Target, the crossover junction endodeoxyribonuclease RuvC from Pseudomonadota: MAAPIRILGLDPGLRKTGWGIILSEGSKLGFVACGCVESDEKRTLAERLRQLHDGLAGVIAAWTPDEAAVEETFVNRDPQSALKLGQARGIALVVPALAGLSVAEYAANLVKKTVVGVGHADKKQVQMMIRVLLPKAETTSADAADALAVAICHAQHRGMRNLAVQMRAGGSPV

Starting binder, a 114-residue nanobody: QVQLVETGGGLVQPGGSLRLSCTASGFTGEAVYETWYRQAPGKQRELVAVISSSGSDKNYTDSVRGRFTISRDNTKNMVYLQMNSLKPEDTAVYYCNVFRTGSWGQGTQVTVSS

Backbone model:
């Protein structure tokens, strides 16, 4: 039997970063916690990024995940929105890395394909699947549901990713 | 290797009923959930219904809610889709799938026509 692990999924955003934690044991999935970390729109960018940093660090301290997963962002937006999202995503990557967690990244269509079975799924279909997969999370917000979906995607794909990491750590002579 | 076989499709008049069956073989793990999808000609495959491995949690897309029922028999590794009050818009190839597999069956054709 596979050892149980806690997976932190992250849905980055400067105003709100969604987070969700699941327990993964073999094929079984369990809900642990979810929520959002927010920043104050009235603060400077540096302070907003600090708020996101501190909030995510608090989530990690409170819930002790073993691995982290972050949704990749497609930057098909105006330059200012794309920049702000990239900055928030940087925090979502670095905070779990500083806590010593492995950090995997997943494309949005892979997350949807994993959870719903089709890559063009909408947010309502993701929420439908989350309610079946994680019944105790039924009242979860859309942002938290997206973060839980990222965590589920990681649970599905972590086996191949961990093998690839082990092969790189074993090293080939150069 | 998981092999998925869908059965129970056919031609039916509007308002009629069909019961689809999904048999999974070669599966050595416990499924997290099982799903039914459909693909109409010229359209993308879409979600229809989902059921948890225990059978206690179910959900449906809005266009079939109240008309279709998903169920499972874990002793036989079978999942069913009971389709009632069928409409011409339900015409499609229907596929089942199991979470954590990358395989699709050939599907079963459902045609609703007067």
């Amino acid at each position: 039997m596979a050892a149980p692990i806690r997976i932190l999924g992250l849905d980055p955003g400067l105003r709100k970063t969604g987070w969700g934690i699941i327990l993964s044991e073999g094929s079984k999935l369990g809900f642990v916690a979810c929520g959002c970390v927010e920043s104050d729109e009235k603060r400077t960018l540096a302070e907003r990024l600090r708020q996101l940093h501190d909030g995510l660090a608090g989530v990690i301290a409170a819930w002790t995940p073993d691995e982290a997963a972050v949704e990749e962002t497609f930057v098909n937006r105006d330059p200012q929105s794309a920049l702000k999202l990239g900055q928030a995503r940087g925090i979502a990557l670095v905070v779990p890395a500083l806590a010593g967690l492995s950090v995997a990244e997943y494309a949005a269509n892979l997350v949807k394909k994993t959870v719903v079975g089709v890559g063009h799924a909408d947010k309502k279909q993701v929420q439908m699947m989350i309610r079946v997969l994680l019944p105790k999370a039924e009242t979860t917000s859309a942002d938290a549901a997206d973060a839980l979906a990222v965590a589920i995607c990681h649970a599905q794909h972590r086996g191949m990713r961990n093998l690839a990491v082990q092969m790189r750590a074993g090293g080939s002579p150069v | 290797q998981v092999q998925l076989v869908e059965t129970g499709g056919g031609l039916v008049q509007p308002g009629g009923s069909l019961r689809l069956s999904c048999t999974a073989s070669g599966f050595t793990g416990e499924a997290v959930y099982e799903t039914w999808y459909r693909q109409a000609p010229g359209k993308q495959r879409e979600l229809v219904a989902v059921i948890s491995s225990s059978g206690s949690d179910k959900n449906y897309t809005d266009s079939v809610r109240g008309r279709f029922t998903i169920s499972r028999d874990n002793t036989k590794n079978m999942v069913y889709l009971q389709m009632n009050s069928l409409k011409p818009e339900d015409t499609a190839v229907y596929y089942c799938n199991v979470f954590r597999t990358g395989s699709w069956g050939q599907g079963t054709q459902v045609t609703v026509s007067s």

The site on RuvC is mostly helical, taking in T114 to V116, K124, Q125, M128, M129, R131 to L133, I152 and Q156. It also includes strand residues K28 and L29 and loop residues S27, G117, V118 and H120. Both chains are numbered sequentially, without an antibody numbering scheme. Every structure and outcome here is computed, with no measured affinity behind it. Mutations are always in the binder, and the parent sequence is the best design so far, initially a nanobody that the modelling cannot place reliably on the target.

With T35D/V50T, the binder is predicted to bind more loosely. These mutations add a charge in CDR1 and a hydroxyl in CDR2, but neither design has a dependable pose, so contacts cannot explain the difference. The starting sequence stays.

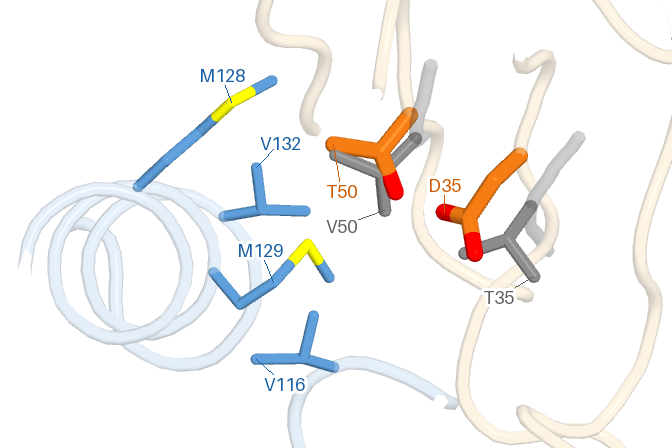
Binder mutations V50T and T35D with target V116, M128, M129 and V132, with old side chains gray, new ones orange and target residues blue. In every panel, a dashed line is a polar contact in that particular model; the text counts only contacts that most of the models share.

Scoring of E34M/D57N places it above the parent sequence in predicted binding, and both mutations are kept. A defined pose emerges, in which N57 in CDR2 grazes target V132 and P135, while M34 in CDR1 makes no consistent contact. Shedding negative charge may help beside a nonpolar surface, though the two mutations cannot be separated.

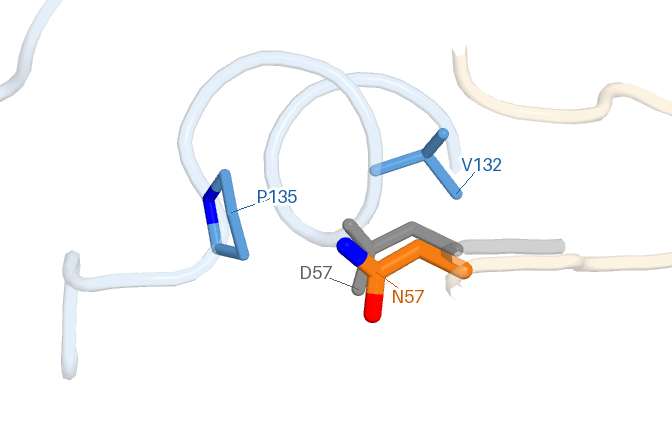
Binder mutation D57N with target V132 and P135.

One would expect V32K/K58T to bind more tightly than its parent, and it is carried forward. V32 packs against target S27, whereas K32 only brushes it, and position 58 stays in marginal contact with target V132. These contacts do not account for the gain.

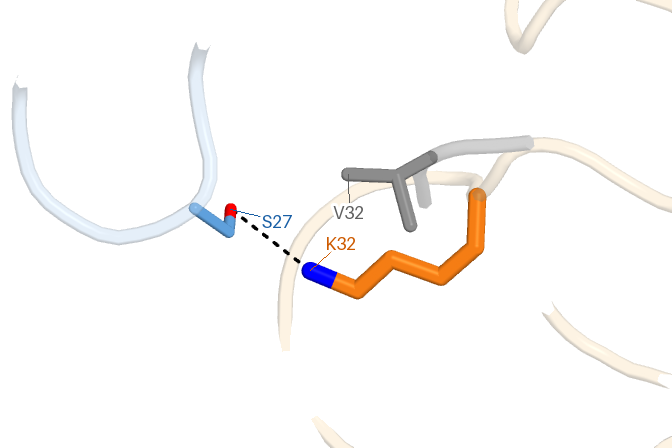
Binder mutation V32K with target S27.

N59Q/R100N gives a binder modelled to bind far more loosely, and is dropped. In CDR2, Q59 still packs on target M128 but trades a hydrogen bond to that residue's backbone for one to R131. In CDR3, N100 keeps the packing and hydrogen bond that arginine makes with target Q156. New hydrogen bonds form from binder Q44 to target H120 and from binder N57 to the R131 backbone, so extra polar contacts evidently do not ensure a better result.

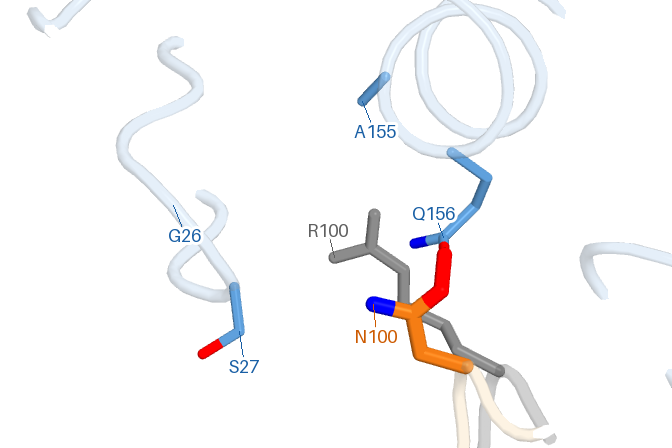
Binder mutation R100N with target G26, S27, A155 and Q156.

The prediction for Y33D/R100H falls below the parent sequence, which stays. H100 preserves the contacts with target Q156, and binder F99 now packs there too. Y33 lies against target V132 and L133, while D33 reaches only L133. A carboxylate beside these hydrocarbon side chains is a plausible cost, since it gives up water without gaining a polar partner.

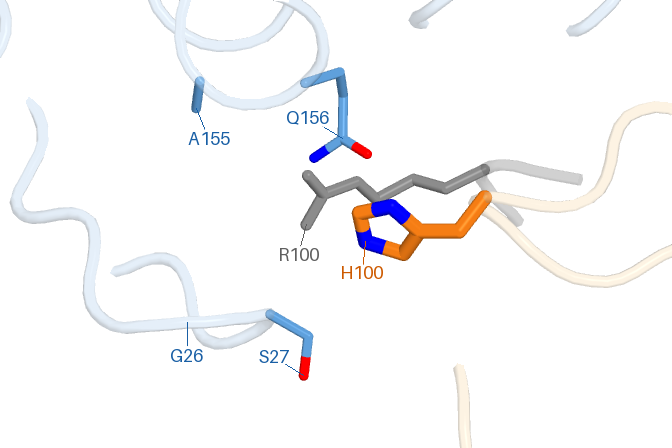
Binder mutation R100H with target G26, S27, A155 and Q156.

T35A/N59M is expected to bind much more weakly and is discarded. In the parent, T35 packs on target M129, and N59 both packs on M128 and bonds to its backbone. Alanine has less reach and methionine cannot replace the amide's hydrogen bond, but the variant has no reliable pose in which to tell these effects apart.

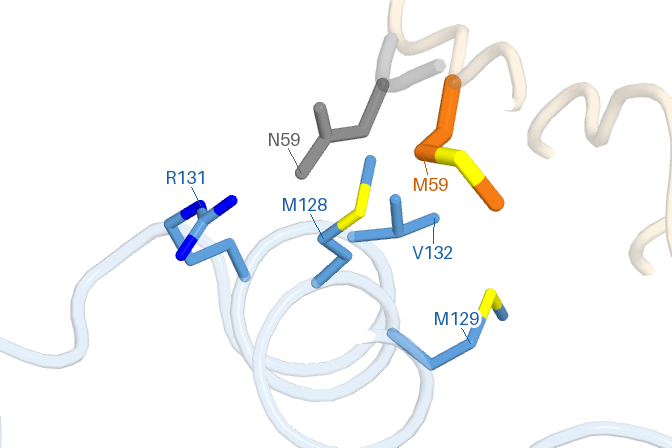
Binder mutation N59M with target M128, M129, R131 and V132.

Once T28S/Y33V is adopted, the modelled binder holds the target more tightly, and this becomes the parent sequence. Position 28 has no persistent contact before or after. V33 keeps the packing on target L133 and gives up V132. A compact nonpolar side chain may sit more easily here than a ring, although the contacts alone do not show why.

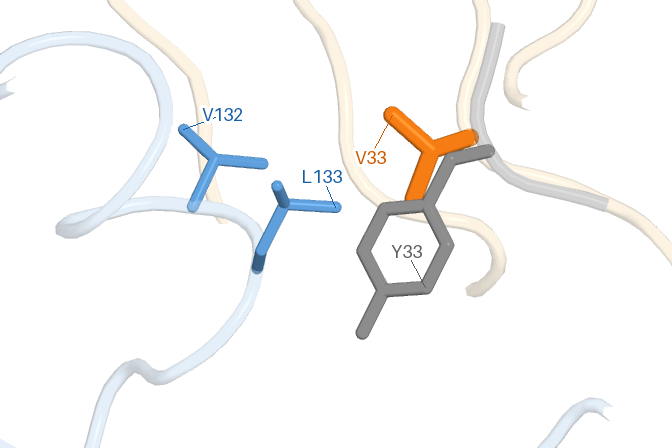
Binder mutation Y33V with target V132 and L133.

Scoring puts N57Y/F99A/R100L ahead of its parent in predicted binding, and all three mutations are retained. Y57 packs on target R131 and V132, where asparagine made only glancing contact. A99 gives up phenylalanine's packing on V115 and L133, only skimming M129 and L133. L100 loses arginine's hydrogen bond to Q156 but nestles against T114, L133, I152 and Q156.

Elsewhere, binder V33 gains contact with V132, binder L47 shifts from M129 to Q125, and binder N59 loses its bond to the M128 backbone. Broader nonpolar burial probably outweighs the lost hydrogen bonds, and the smaller residue at 99 may make room for leucine, but no single mutation can be credited.

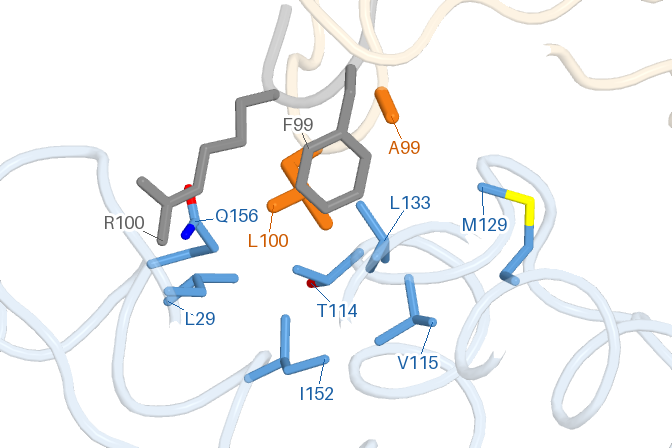
Binder mutations R100L and F99A with target L29, T114, V115, M129, L133, I152 and Q156.

One would expect N59L/A99K/L100T to bind far more weakly, so the parent sequence stands. No trustworthy pose remains. Lysine puts a long, charged side chain where alanine sits near target M129 and L133, and threonine offers less hydrocarbon than leucine at 100. Either could be disruptive, as could the change beside target M128 at position 59.

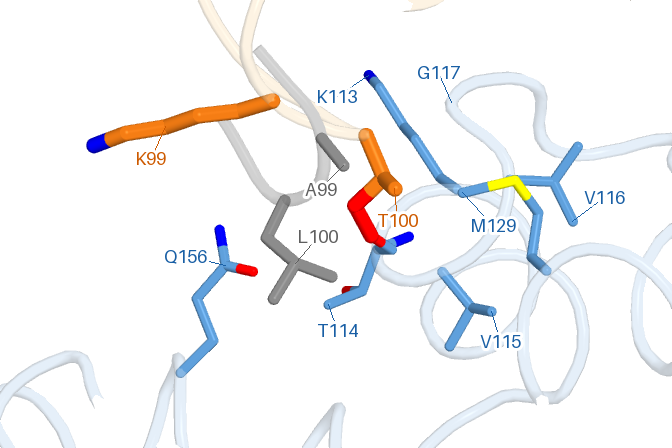
Binder mutations L100T and A99K with target K113, T114, V115, V116, G117, M129 and Q156.

With E30Y/T35Q/V50S, predicted binding is much looser, and the variant is set aside. Y30 turns faint contacts into a hydrogen bond to target S27 and packing on K28. Q35 exchanges packing on M129 for a bond to the V116 backbone. S50 touches only M129, whereas valine spans M128, M129 and V132. Binder Y37, L47 and Y57 also lose packing on V116, Q125 and V132, respectively. The new polar contacts seem a poor exchange for the nonpolar center.

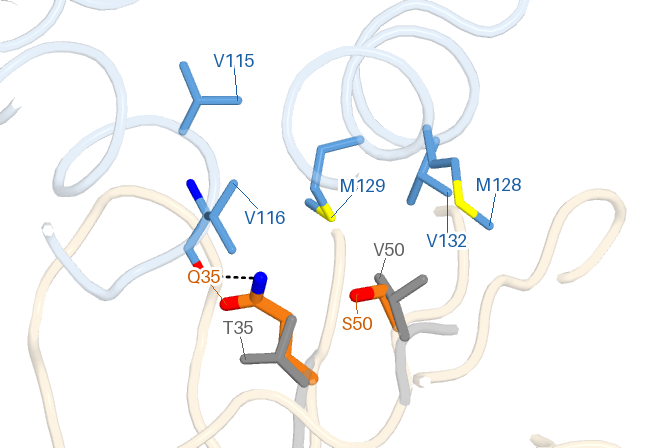
Binder mutations V50S and T35Q with target V115, V116, M128, M129 and V132.

V33Y/Y57D/L100W scores far below the parent sequence in computed binding and is not kept. Y33 swaps target V132 for M129, and D57 loses R131 while touching V132 and P135. W100 keeps Q156 but lies against S27 and L29 instead of T114, L133 and I152, suggesting that the indole is too large for leucine's place. Binder N59 regains its bond to the M128 backbone without rescuing the variant.

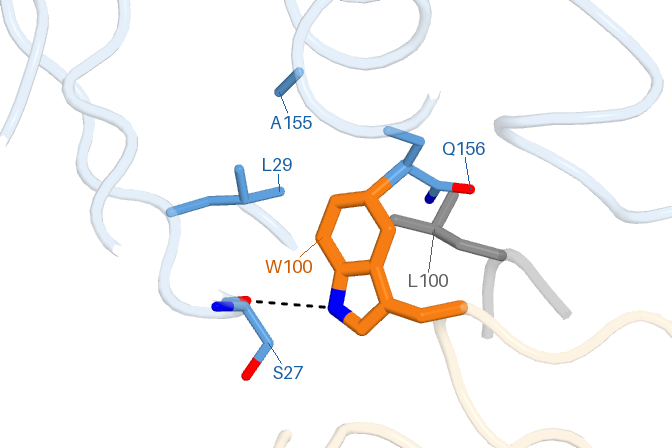
Binder mutation L100W, with the old binder laid onto the new pose, and target S27, L29, A155 and Q156.

The expectation for K32R/V33Y/Y57F is much weaker binding, leaving the parent unchanged. R32 loses lysine's light touch on target S27, and F57 preserves tyrosine's packing on R131 and V132. Y33 adds M129 to valine's contacts, but binder T35 loses M129, L47 loses V116 and L100 loses I152. The larger ring at 33 may push its neighbors out of place.

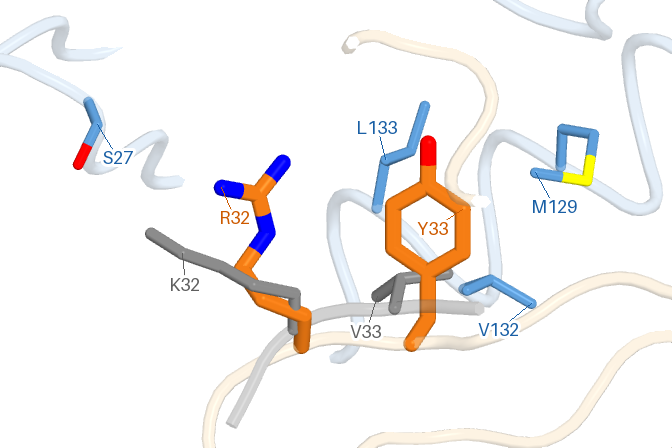
Binder mutations V33Y and K32R with target S27, M129, V132 and L133.

Y57K/L100R leaves the binder with far looser predicted binding and is rejected. K57 only grazes target R131, V132 and P135, and brings a positive charge near the arginine. R100 restores the hydrogen bond to Q156 and retains T114, but loses L133 and I152. Binder V33 also loses V132, and V50 loses M128. Both mutations put charge where uncharged side chains had packed, which probably explains the drop.

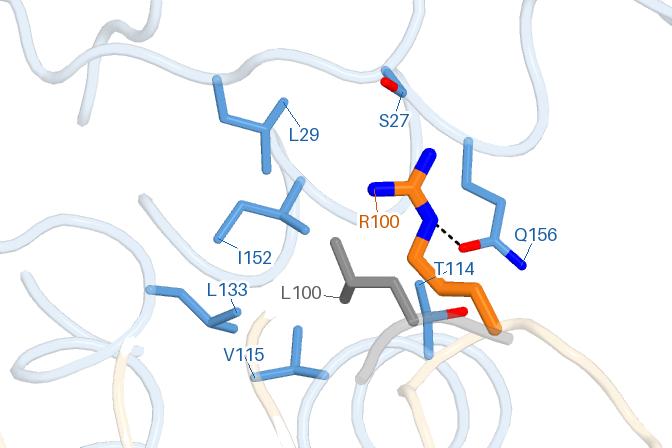
Binder mutation L100R with target S27, L29, T114, V115, L133, I152 and Q156.

In predicted binding, V50I/Y57Q ranks below the parent sequence, which is retained. Despite its extra carbon, I50 loses target M128 while keeping M129 and V132. Q57 packs on P135 in place of R131 and V132, and binder V33 also loses V132. Shape may matter as much as hydrophobicity at 50, though the missing ring at 57 could equally be responsible.

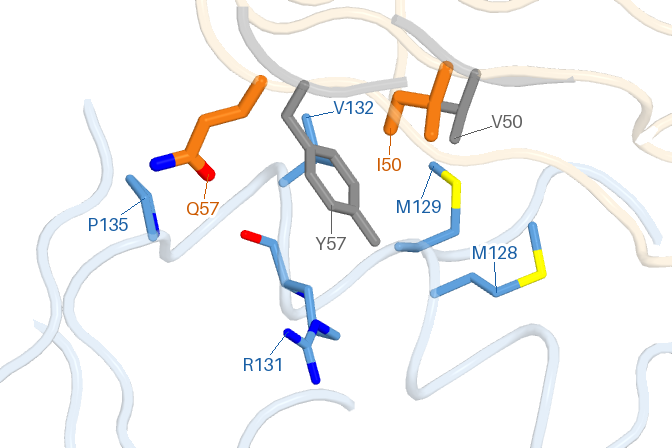
Binder mutations V50I and Y57Q with target M128, M129, R131, V132 and P135.

One would expect V33F/L100A to bind much less tightly, and it goes no further. F33 adds target M129 to the contacts with V132 and L133. A100 loses T114, L133 and I152 and scarcely reaches Q156. Emptying the space that leucine fills is a likely cost, and the ring at 33 may add to it.

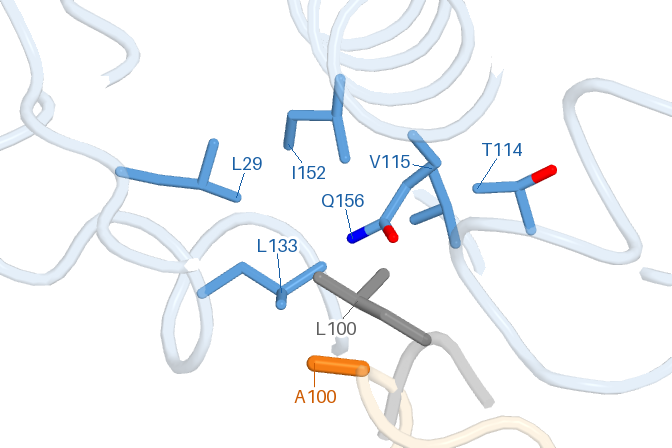
Binder mutation L100A with target L29, T114, V115, L133, I152 and Q156.

With E30S/L100Y, modelled binding is far looser, so the parent sequence stays. S30 loses glutamate's slight contacts with target S27 and K28. Y100 keeps T114, I152 and Q156, adds L29 and bonds to the Q156 backbone, but no longer touches L133. The tryptophan, arginine and alanine variants also lose L133, which suggests that this contact is part of leucine's advantage.

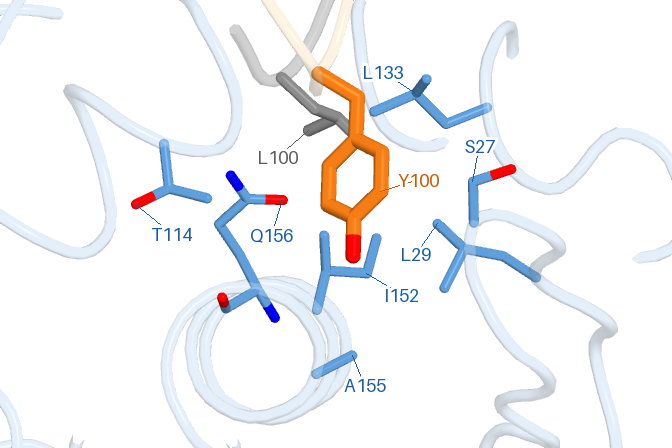
Binder mutation L100Y with target S27, L29, T114, L133, I152, A155 and Q156.

Scoring of E30N/S52A/N59F places it about level with the parent sequence in predicted binding, and it is not adopted. N30 has no lasting contact, A52 skims target V132 as serine does, and F59 packs on M128 as asparagine does. Binder T35, L47 and V50 lose packing on M129, V116 and V132, respectively. The ring may compensate for those losses, but the contacts do not settle this.

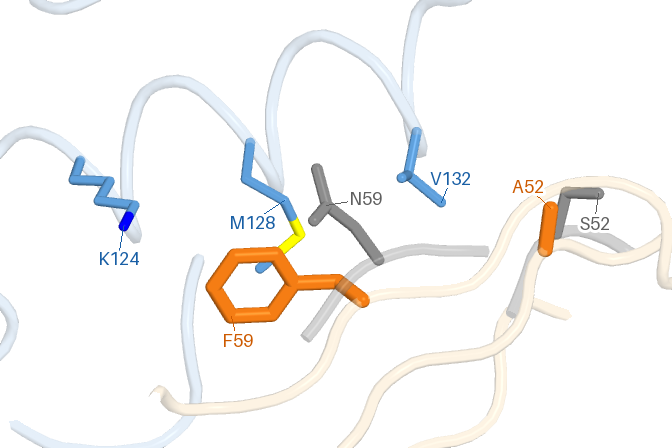
Binder mutations N59F and S52A with target K124, M128 and V132.

The best design carries T28S/V32K/Y33V/E34M/D57Y/K58T/F99A/R100L. It is predicted to bind far better than the start, with a confidently modelled interface.

Its sequence is: QVQLVETGGGLVQPGGSLRLSCTASGFSGEAKVMTWYRQAPGKQRELVAVISSSGSYTNYTDSVRGRFTISRDNTKNMVYLQMNSLKPEDTAVYYCNVALTGSWGQGTQVTVSS

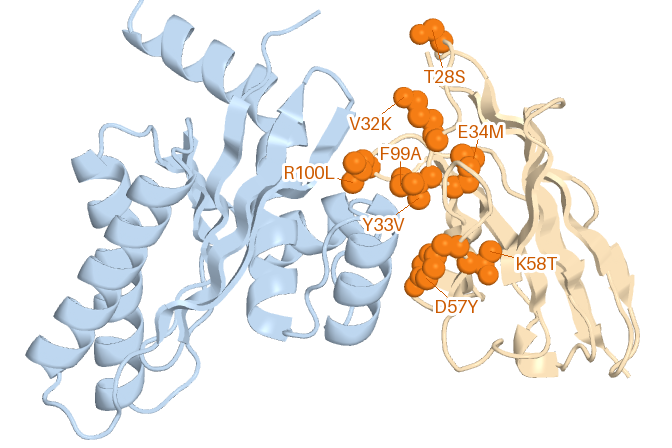
The final complex, with the target pale blue, the binder pale orange and side chains that differ from the start as orange spheres.

On this target, the predictions favor compact, uncharged side chains over the helical patch: binder V33 against target V132 and L133, T35 against M129, and V50 across M128, M129 and V132. They favor a mid-sized aliphatic residue at 100, where leucine meets T114, L133, I152 and Q156, with a small neighbor at 99. Tyrosine at 57 covers R131 and V132. Position 59 packs on M128 as either asparagine or phenylalanine, although variants with glutamine, methionine or leucine there fare much worse.

The unmutated framework supplies the rest of the modelled interface. Binder Y37 packs along target V116 to V118 and bonds to the V116 backbone, and L47 rests on V116 and Q125. Q44 packs on H120, while R45 packs on V118 and makes a backbone hydrogen bond to H120. Binder D62 forms a salt bridge with target K124, which also has the like charge of binder R65 nearby.

With the caution that every variant combines mutations, the predictions argue against rings or an acid at 33, polar residues at 50, charges at 35, 57 or 99, and replacing L100 with something smaller, aromatic or charged. They also argue against giving up nonpolar packing to gain a hydrogen bond.